Designing a nanobody against a RelE/ParE family toxin

A phenylalanine on one of the target's helices is the landmark of this site, with hydrophobic and acidic side chains nearby. The target is a type II toxin-antitoxin system RelE/ParE family toxin from Sphingobacteriaceae, and the binder is a 123-residue nanobody. All structures and binding effects described here are computed predictions, not measurements.

Target sequence: MNHILRYSPDAETDLDEIDEYYTDISSSVVKNFFKEFFETIAFIEQDPKLFQVRYRGIRIAPMYRYPYGIHYIHNQNSITILRVLHTKRYFK

Starting nanobody: QVQLQESGGGLVQAGGSLRVSCAASGRTSNLRFVAWFRQAPGKEREFLAAMFRTAVPIYGDSVRGRFTISRDYAKNSVDLQLDGLRPEDTAVYYCAAQSRFGSMTDYDDYLYWGQGTQVTVSS

In silico complex, binder last:
């Protein structure tokens, strides 16, 4: 089932900051982070309701190897990625 | 503006290989995705692969394992290595680019396009 996937401006900023952070550490770390990130996005697209609503209609998909969660909403045939936050920054 | 130029297409026998290259010029510093699509006669454009920033490849299901996307830093190009080519791979291969996040497989999300390079695979 195909969903329209959109990213909020805040999510794009989150990802740019993560990219800069891990690039300063290691090119292999940034590659692995984004590999898992896009795999998690694909999982959300395949089953958008798998993760429970946490607050204000927002669902959180936790990443496995990195301490980040993907905050998103699902409405009908659309998915909007709202934030990509470190686990210590949830609900801020 | 961003300009994209494909190269490396041509005629090849089945089972053969080709490398197509996409050179980007202009205001390229904000590009997040460079992608390869193809279009066979009478068909819609098909997503093949994308490169996120400089390093993260993403592949379409139909070409997984046969095509490899990579960055050539010396030429400042995003290349697609086409291996195990079959007659059904005959198409015009297009480079596309985008600065925004979105669906990487949806050609409507890409703002910049090259003119394409023809790949023809004979049996």
């Amino acid at each position: 089932m195909n969903h329209i996937l959109r990213y909020s401006p805040d999510a794009e900023t989150d990802l740019d900051e993560i990219d800069e952070y891990y690039t300063d550490i290691s090119s292999s770390v940034v590659k692995n982070f984004f590999k898992e990130f896009f795999e998690t996005i694909a999982f959300i697209e395949q089953d958008p309701k798998l993760f429970q609503v946490r607050y204000r209609g927002i669902r959180i998909a936790p990443m496995y190897r990195y301490p980040y969660g993907i905050h998103y909403i699902h409405n009908q045939n659309s998915i909007t990625i709202l934030r990509v936050l470190h686990t210590k920054r949830y609900f801020k | 503006q961003v300009q994209l130029q494909e190269s490396g297409g041509g005629l090849v026998q089945a089972g053969g290989s080709l490398r197509v290259s996409c050179a980007a010029s202009g205001r390229t510093s904000n590009l997040r995705f460079v992608a390869w699509f193809r279009q066979a006669p009478g068909k819609e454009r098909e997503f093949l692969a994308a490169m996120f920033r400089t390093a993260v490849p993403i592949y379409g299901d139909s070409v997984r394992g046969r095509f490899t996307i990579s960055r050539d830093y010396a030429k400042n190009s995003v290349d697609l290595q086409l291996d195990g080519l079959r007659p059904e791979d005959t198409a015009v291969y297009y480079c596309a680019a985008q600065s925004r996040f979105g669906s990487m497989t949806d050609y409507d999300d890409y703002l910049y396009w090259g003119q394409g390079t023809q790949v023809t695979v004979s049996s």

Numbering is sequential along each chain, not by an antibody scheme. The landmark is target F38, which the binder surrounds with F33 from CDR1, F52, V56 and I58 from CDR2, and M104 from CDR3. Binder R32 forms a salt bridge with target D16, and binder R53 with D16 and D19. Binder F101 lies against target Y7, E12 and L15, with a backbone hydrogen bond to E12.

Every replacement is in the binder. Each trial is compared with the current lead, the best design so far, which is initially the starting nanobody.

Trial 1. With R53K/F101A, predicted binding is greatly reduced. The variant cannot be placed reliably on the target, so only the old contacts can guide us. In CDR3, alanine removes the ring that covered target Y7, E12 and L15. In CDR2, lysine keeps the charge of R53 but lacks the broad guanidinium group that reached both D16 and D19. Either loss could matter.

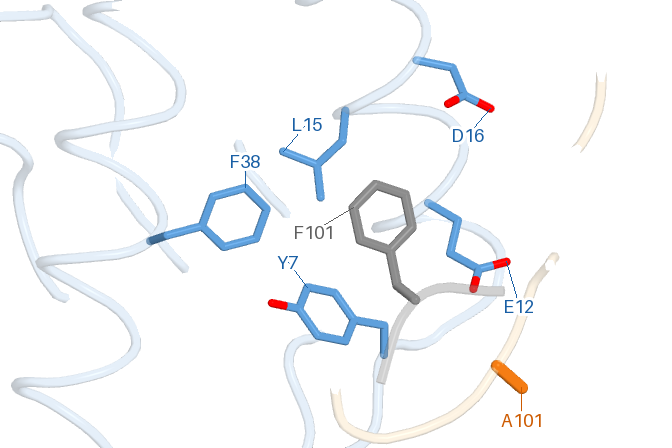
F101A laid onto the earlier pose near target Y7, E12 and L15, with the old side chain gray, the new one orange and target residues blue. Throughout, dashed lines are the polar contacts of just the one model drawn; some don't hold up in repeat predictions, and the text doesn't count them.

Trial 2. F52Y/V56M/F101L makes the modelled interface deteriorate sharply, leaving no dependable pose. In CDR2, tyrosine adds a hydroxyl where F52 met target F34 and F38, and methionine lengthens a compact side chain that touched K31, F34 and F38. Leucine at 101 stays hydrophobic but gives up the flat ring. Similar greasiness evidently does not guarantee a similar fit.

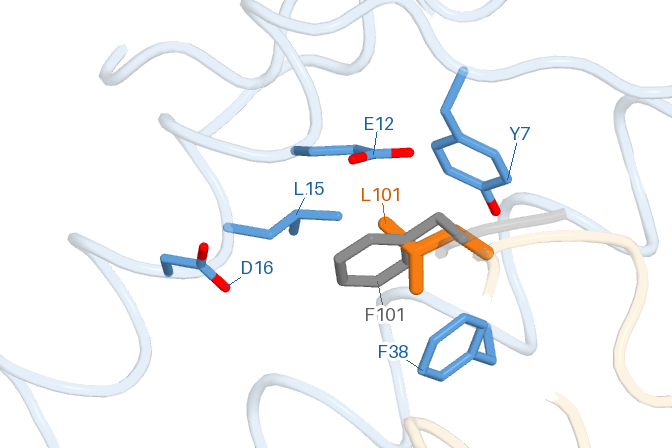
F101L beside target Y7, E12, L15 and F38.

Trial 3. F52I/F101D is predicted to be very harmful. The binder's position becomes uncertain once it loses both the ring against target F34 and F38 and the ring against Y7 and L15. Aspartate at 101 would also bring a negative charge close to target E12 and D16, a plausible additional cost.

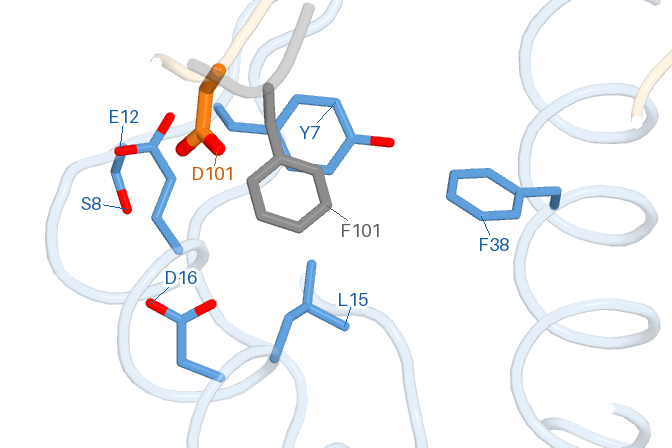
F101D laid onto the earlier pose, near target Y7, E12, L15 and D16.

Trial 4. Under R32Y/V56P/I58V, predicted binding drops steeply, and no convincing complex emerges. Tyrosine cannot reproduce the salt bridge from binder R32 to target D16. Proline at 56 constrains the CDR2 backbone, while valine at 58 shortens a side chain that reached target F38. The blame cannot be divided among them.

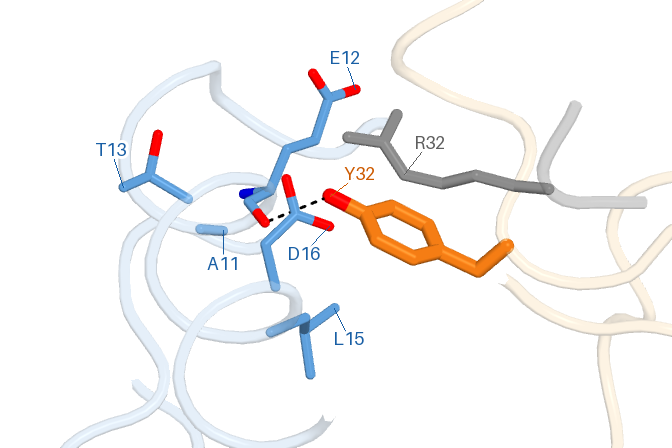
R32Y near target E12, L15 and D16.

Trial 5. For F101L/S103D, the modelled interface deteriorates severely, with no trustworthy placement. Leucine again replaces the ring that lay against target Y7, E12 and L15. Binder S103, also in CDR3, only grazed target L5, and a carboxylate may be a poor neighbour for that leucine and the acidic E45.

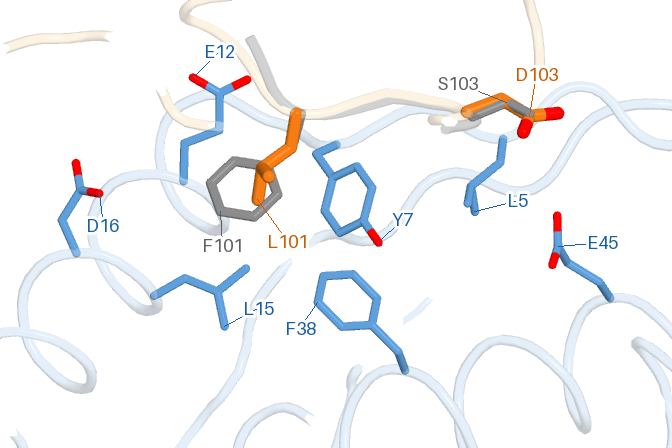
F101L and S103D with target L5, Y7, E12, L15 and E45.

Trial 6. R32N/A55W/F101V leaves predicted binding much reduced and the pose unresolved. Asparagine removes the charge that paired with target D16, and valine offers Y7 and L15 much less surface than phenylalanine. Tryptophan adds considerable bulk in CDR2, where A55 just brushed target K31. The starting design remains the current lead.

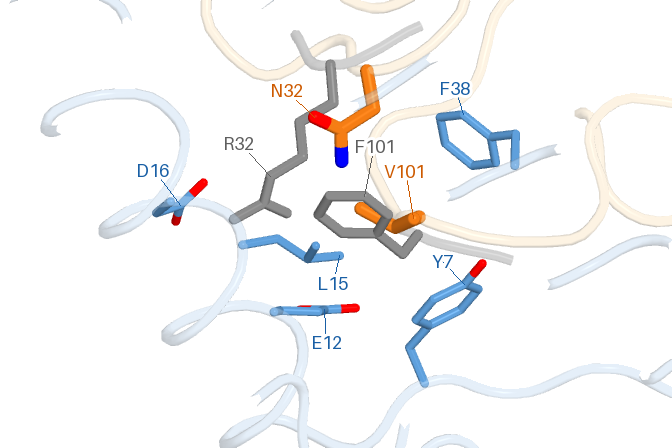
F101V and R32N near target Y7, E12, L15 and D16.

Trial 7. With T54Q/A55G, the modelled interface improves greatly, and this variant becomes the current lead. Binder T54 had no consistent contact with the target. The longer Q54 hydrogen-bonds to target D19 and rests against D19, V30 and F34, suiting a spot that is part polar and part hydrophobic. G55 makes a backbone hydrogen bond to target K31, perhaps helped by glycine's flexibility. Binder V56 also gains target K35, while F101 loses its backbone bond to E12. The credit belongs to the pair.

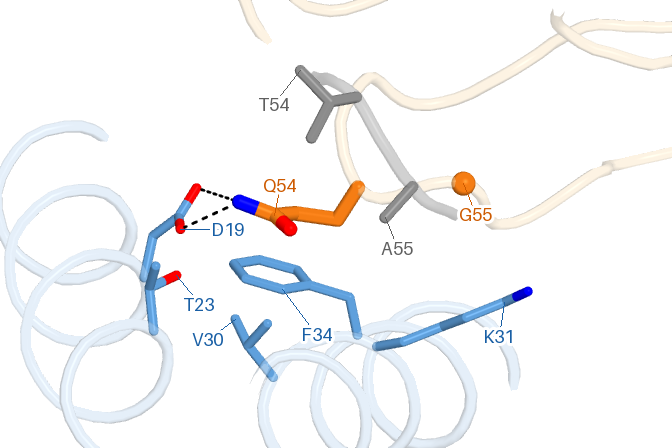
T54Q and A55G among target D19, T23, V30, K31 and F34.

Trial 8. Q54S/F101Y is predicted to be strongly harmful, and the binder no longer settles into a reliable pose. Serine is probably too short to span target D19, V30 and F34 as glutamine did. Tyrosine retains the ring that, in the current lead, touches Y7, E12, L15 and F38, but adds a hydroxyl. This trial alone cannot separate the two effects.

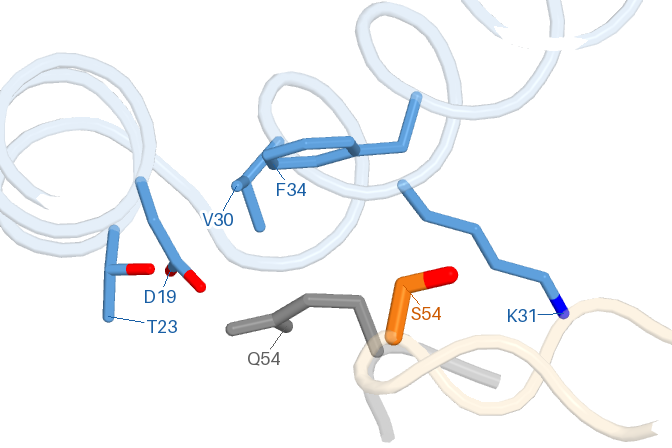
Q54S laid onto the earlier pose, near target D19, V30 and F34.

Trial 9. After F33P/R100T, predicted binding falls a long way, with no credible pose. Proline takes the CDR1 ring away from target F38 and may distort the loop. Threonine removes the salt bridge that binder R100, in CDR3, makes with target E12 in the current lead.

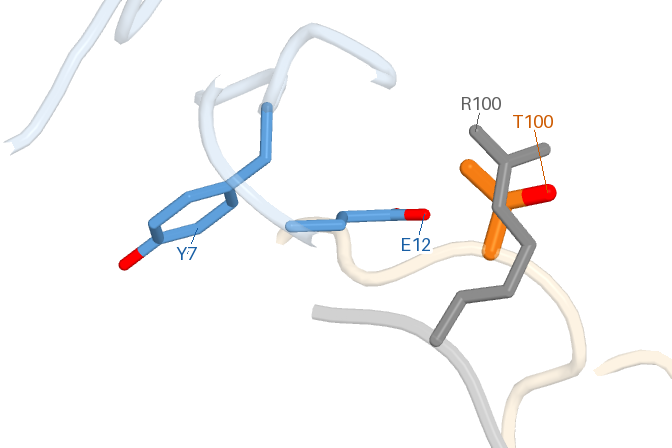
R100T near target Y7 and E12.

Trial 10. Q54N/R100S/G102T causes a major deterioration of the modelled interface, whose arrangement is left in doubt. Asparagine keeps the amide of Q54 but is one carbon shorter, which may weaken its reach to target D19, V30 and F34. Serine gives up the salt bridge to E12. Threonine adds a branched side chain in CDR3, where G102 passed lightly by target L5 and Y7.

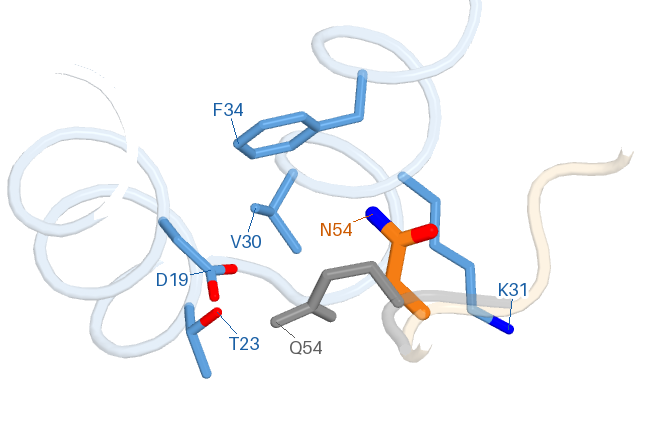
Q54N among target D19, T23, V30 and F34.

Trial 11. With R32K/F52H/F101Y, predicted binding is improved, and all three replacements pass into the current lead. K32 keeps the salt bridge to target D16, though not the one R32 had acquired with E12. H52 still presents a ring to F34 and F38. Y101 covers Y7, E12 and L15 and regains the backbone bond to E12, but no longer reaches F38. Elsewhere, binder Q54 adds a hydrogen bond to target T23, and G55 loses its bond to K31. No single replacement can claim the gain, but tyrosine is acceptable at 101 here, which points suspicion at Q54S in trial 8.

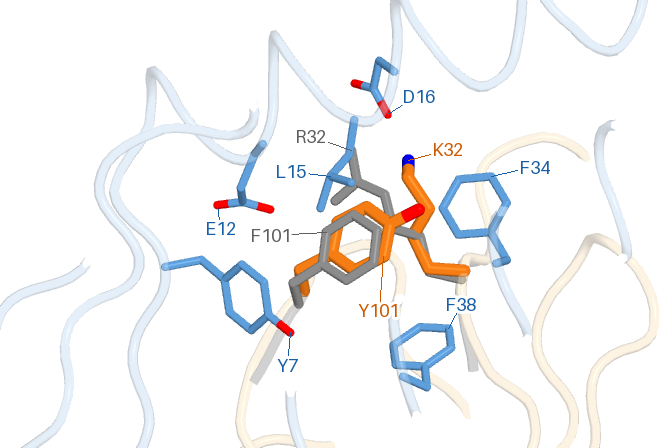
F101Y and R32K with target Y7, E12, L15 and D16.

Trial 12. Q54N/Y101F reduces predicted binding drastically, and the pose becomes unreliable. Phenylalanine at 101 covered target Y7, E12 and L15 in earlier leads, so the likelier cause is shortening Q54, whose amide was bonding to both D19 and T23. That remains an inference, since both positions change together.

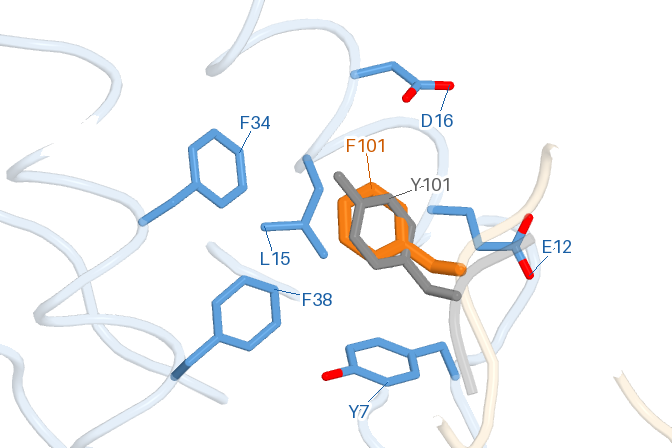
Y101F near target Y7, E12, L15 and F38.

Trial 13. K32N/V56D/I58Y is predicted to do serious harm, and no clear placement results. The salt bridge from binder K32 to target D16 is no longer possible. Aspartate at 56 might seem to complement target K31 and K35, but valine made nonpolar contact with them and with F34, where a charge may be costly. Tyrosine enlarges position 58, which had only marginal contact with F38.

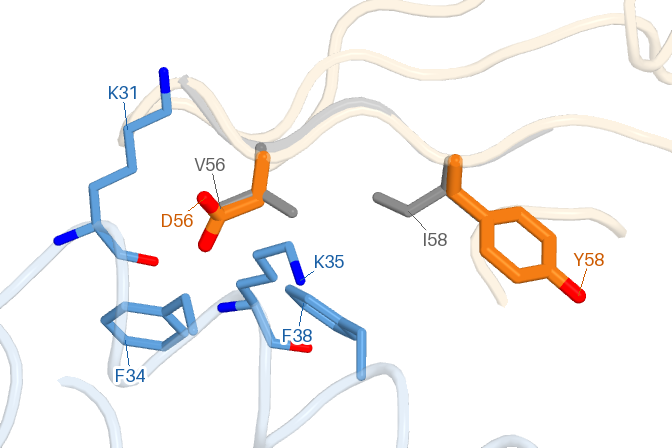
V56D and I58Y laid onto the earlier pose, near target K31, F34, K35 and F38.

Trial 14. On making K32R/H52F/Q54N, the modelled interface deteriorates substantially. This time there is a pose to inspect. The restored R32 still pairs with target D16, and F52 still meets F34 and F38. N54, however, loses the hydrogen bonds to D19 and T23 and merely skims D19, V30, K31 and F34. Binder S103 gains a hydrogen bond to target E45, while R100 loses its packing against E12. Since R32 and F52 served well in trial 7, the shorter amide is the best explanation.

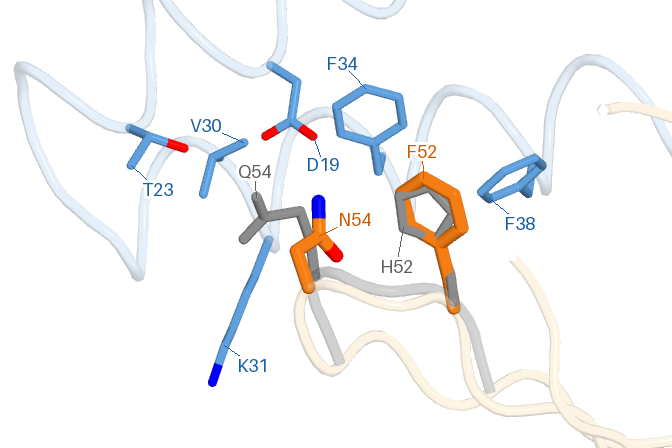
Q54N and H52F with target D19, T23, V30, F34 and F38.

Trial 15. With G55Y/Y101Q, predicted binding is heavily reduced and the complex is poorly defined. Tyrosine puts a large ring where glycine sat close to target K31, and may restrict the CDR2 backbone. Glutamine at 101 swaps the aromatic face against Y7, E12 and L15 for a flexible polar chain.

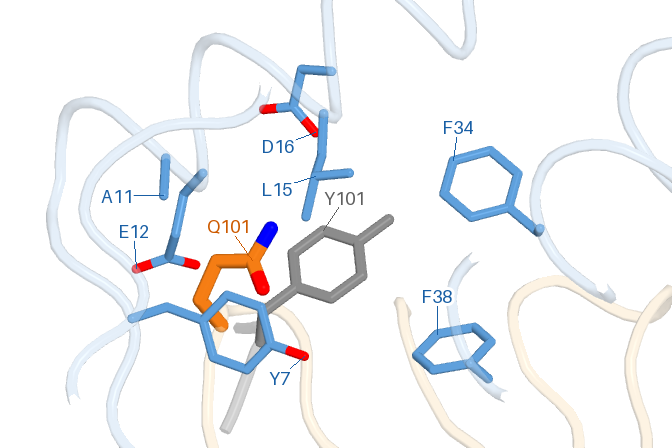
Y101Q laid onto the earlier pose, near target Y7, E12 and L15.

Trial 16. I58F/S99D is predicted to be helpful, and the variant takes over as the current lead. F58 sits firmly against target F38, which isoleucine was only brushing, and binder Y101 regains contact with F38 too. Position 99 in CDR3 has no lasting target contact as either serine or aspartate. Binder V56 loses target F34, and R100 loses both its packing and its salt bridge with E12. Fuller enclosure of F38 plausibly outweighs these losses, although an indirect contribution from D99 cannot be excluded.

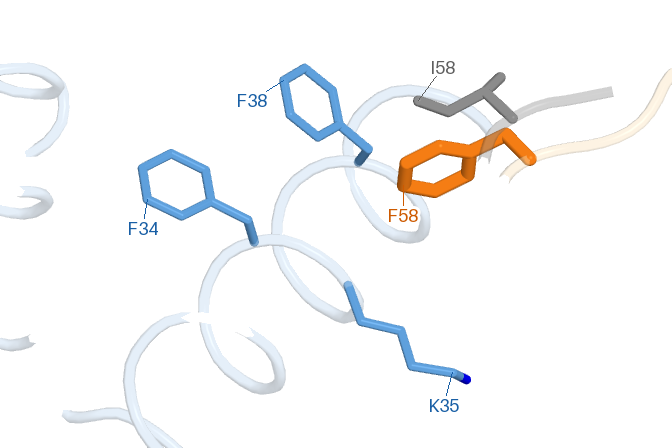
I58F beside target F34, K35 and F38.

Trial 17. F33Y/S103T brings a large reduction in predicted binding. The binder adopts a different pose, in which Y33 hydrogen-bonds to and lies against target D16, whereas F33 lay against F38. T103 has no stable contact, whereas S103 had come to rest on target L5. The new hydroxyl may favor a polar partner, but either replacement could drive the shift.

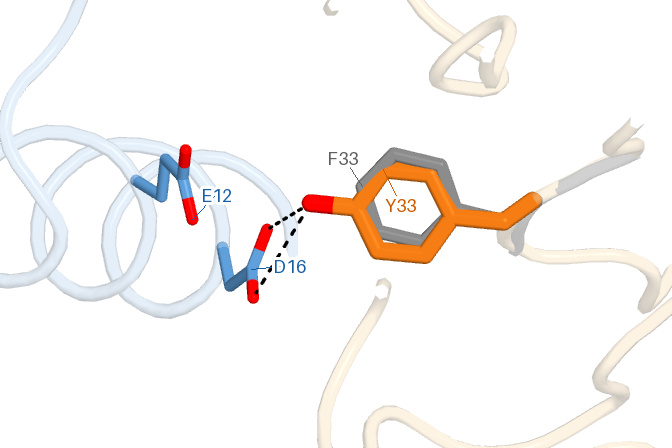
F33Y near target E12 and D16, with the old binder laid onto the new pose.

The best design overall is that of trial 16, carrying R32K/F52H/T54Q/A55G/I58F/S99D/F101Y. Its predicted binding is greatly improved over the start, and its interface is modelled with confidence.

Final nanobody: QVQLQESGGGLVQAGGSLRVSCAASGRTSNLKFVAWFRQAPGKEREFLAAMHRQGVPFYGDSVRGRFTISRDYAKNSVDLQLDGLRPEDTAVYYCAAQDRYGSMTDYDDYLYWGQGTQVTVSS

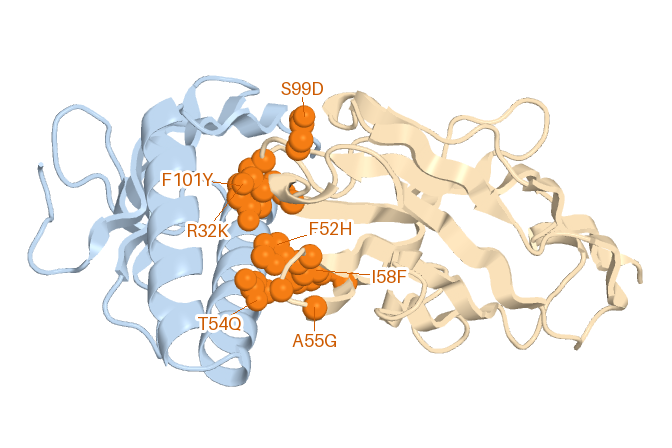
The whole final complex, with the target pale blue, the binder pale orange and side chains that differ from the start as orange spheres.

The predictions favor a binder that encloses target F38 with rings and other hydrophobic groups, here F33, H52, F58, Y101 and M104. Position 101 appears to need phenylalanine or tyrosine to cover target Y7, E12 and L15 as well. Position 54 is best served by glutamine, long enough to bond to target D19 and T23 while touching V30 and F34. Positive residues at 32 and 53 complement target D16 and D19, whereas the salt bridge from binder R100 to E12 can be lost in an improved design. Compact side chains suit the remaining positions: glycine at 55, valine at 56 against target K31 and K35, and serine at 103 against L5.

The predictions argue against shortening Q54, removing the ring at 101, neutralizing position 32, adding bulk at 55, or replacing F33 or V56 with the residues tried. Each of these came with other replacements, so the warnings are strongest where the pattern recurs, at positions 54 and 101.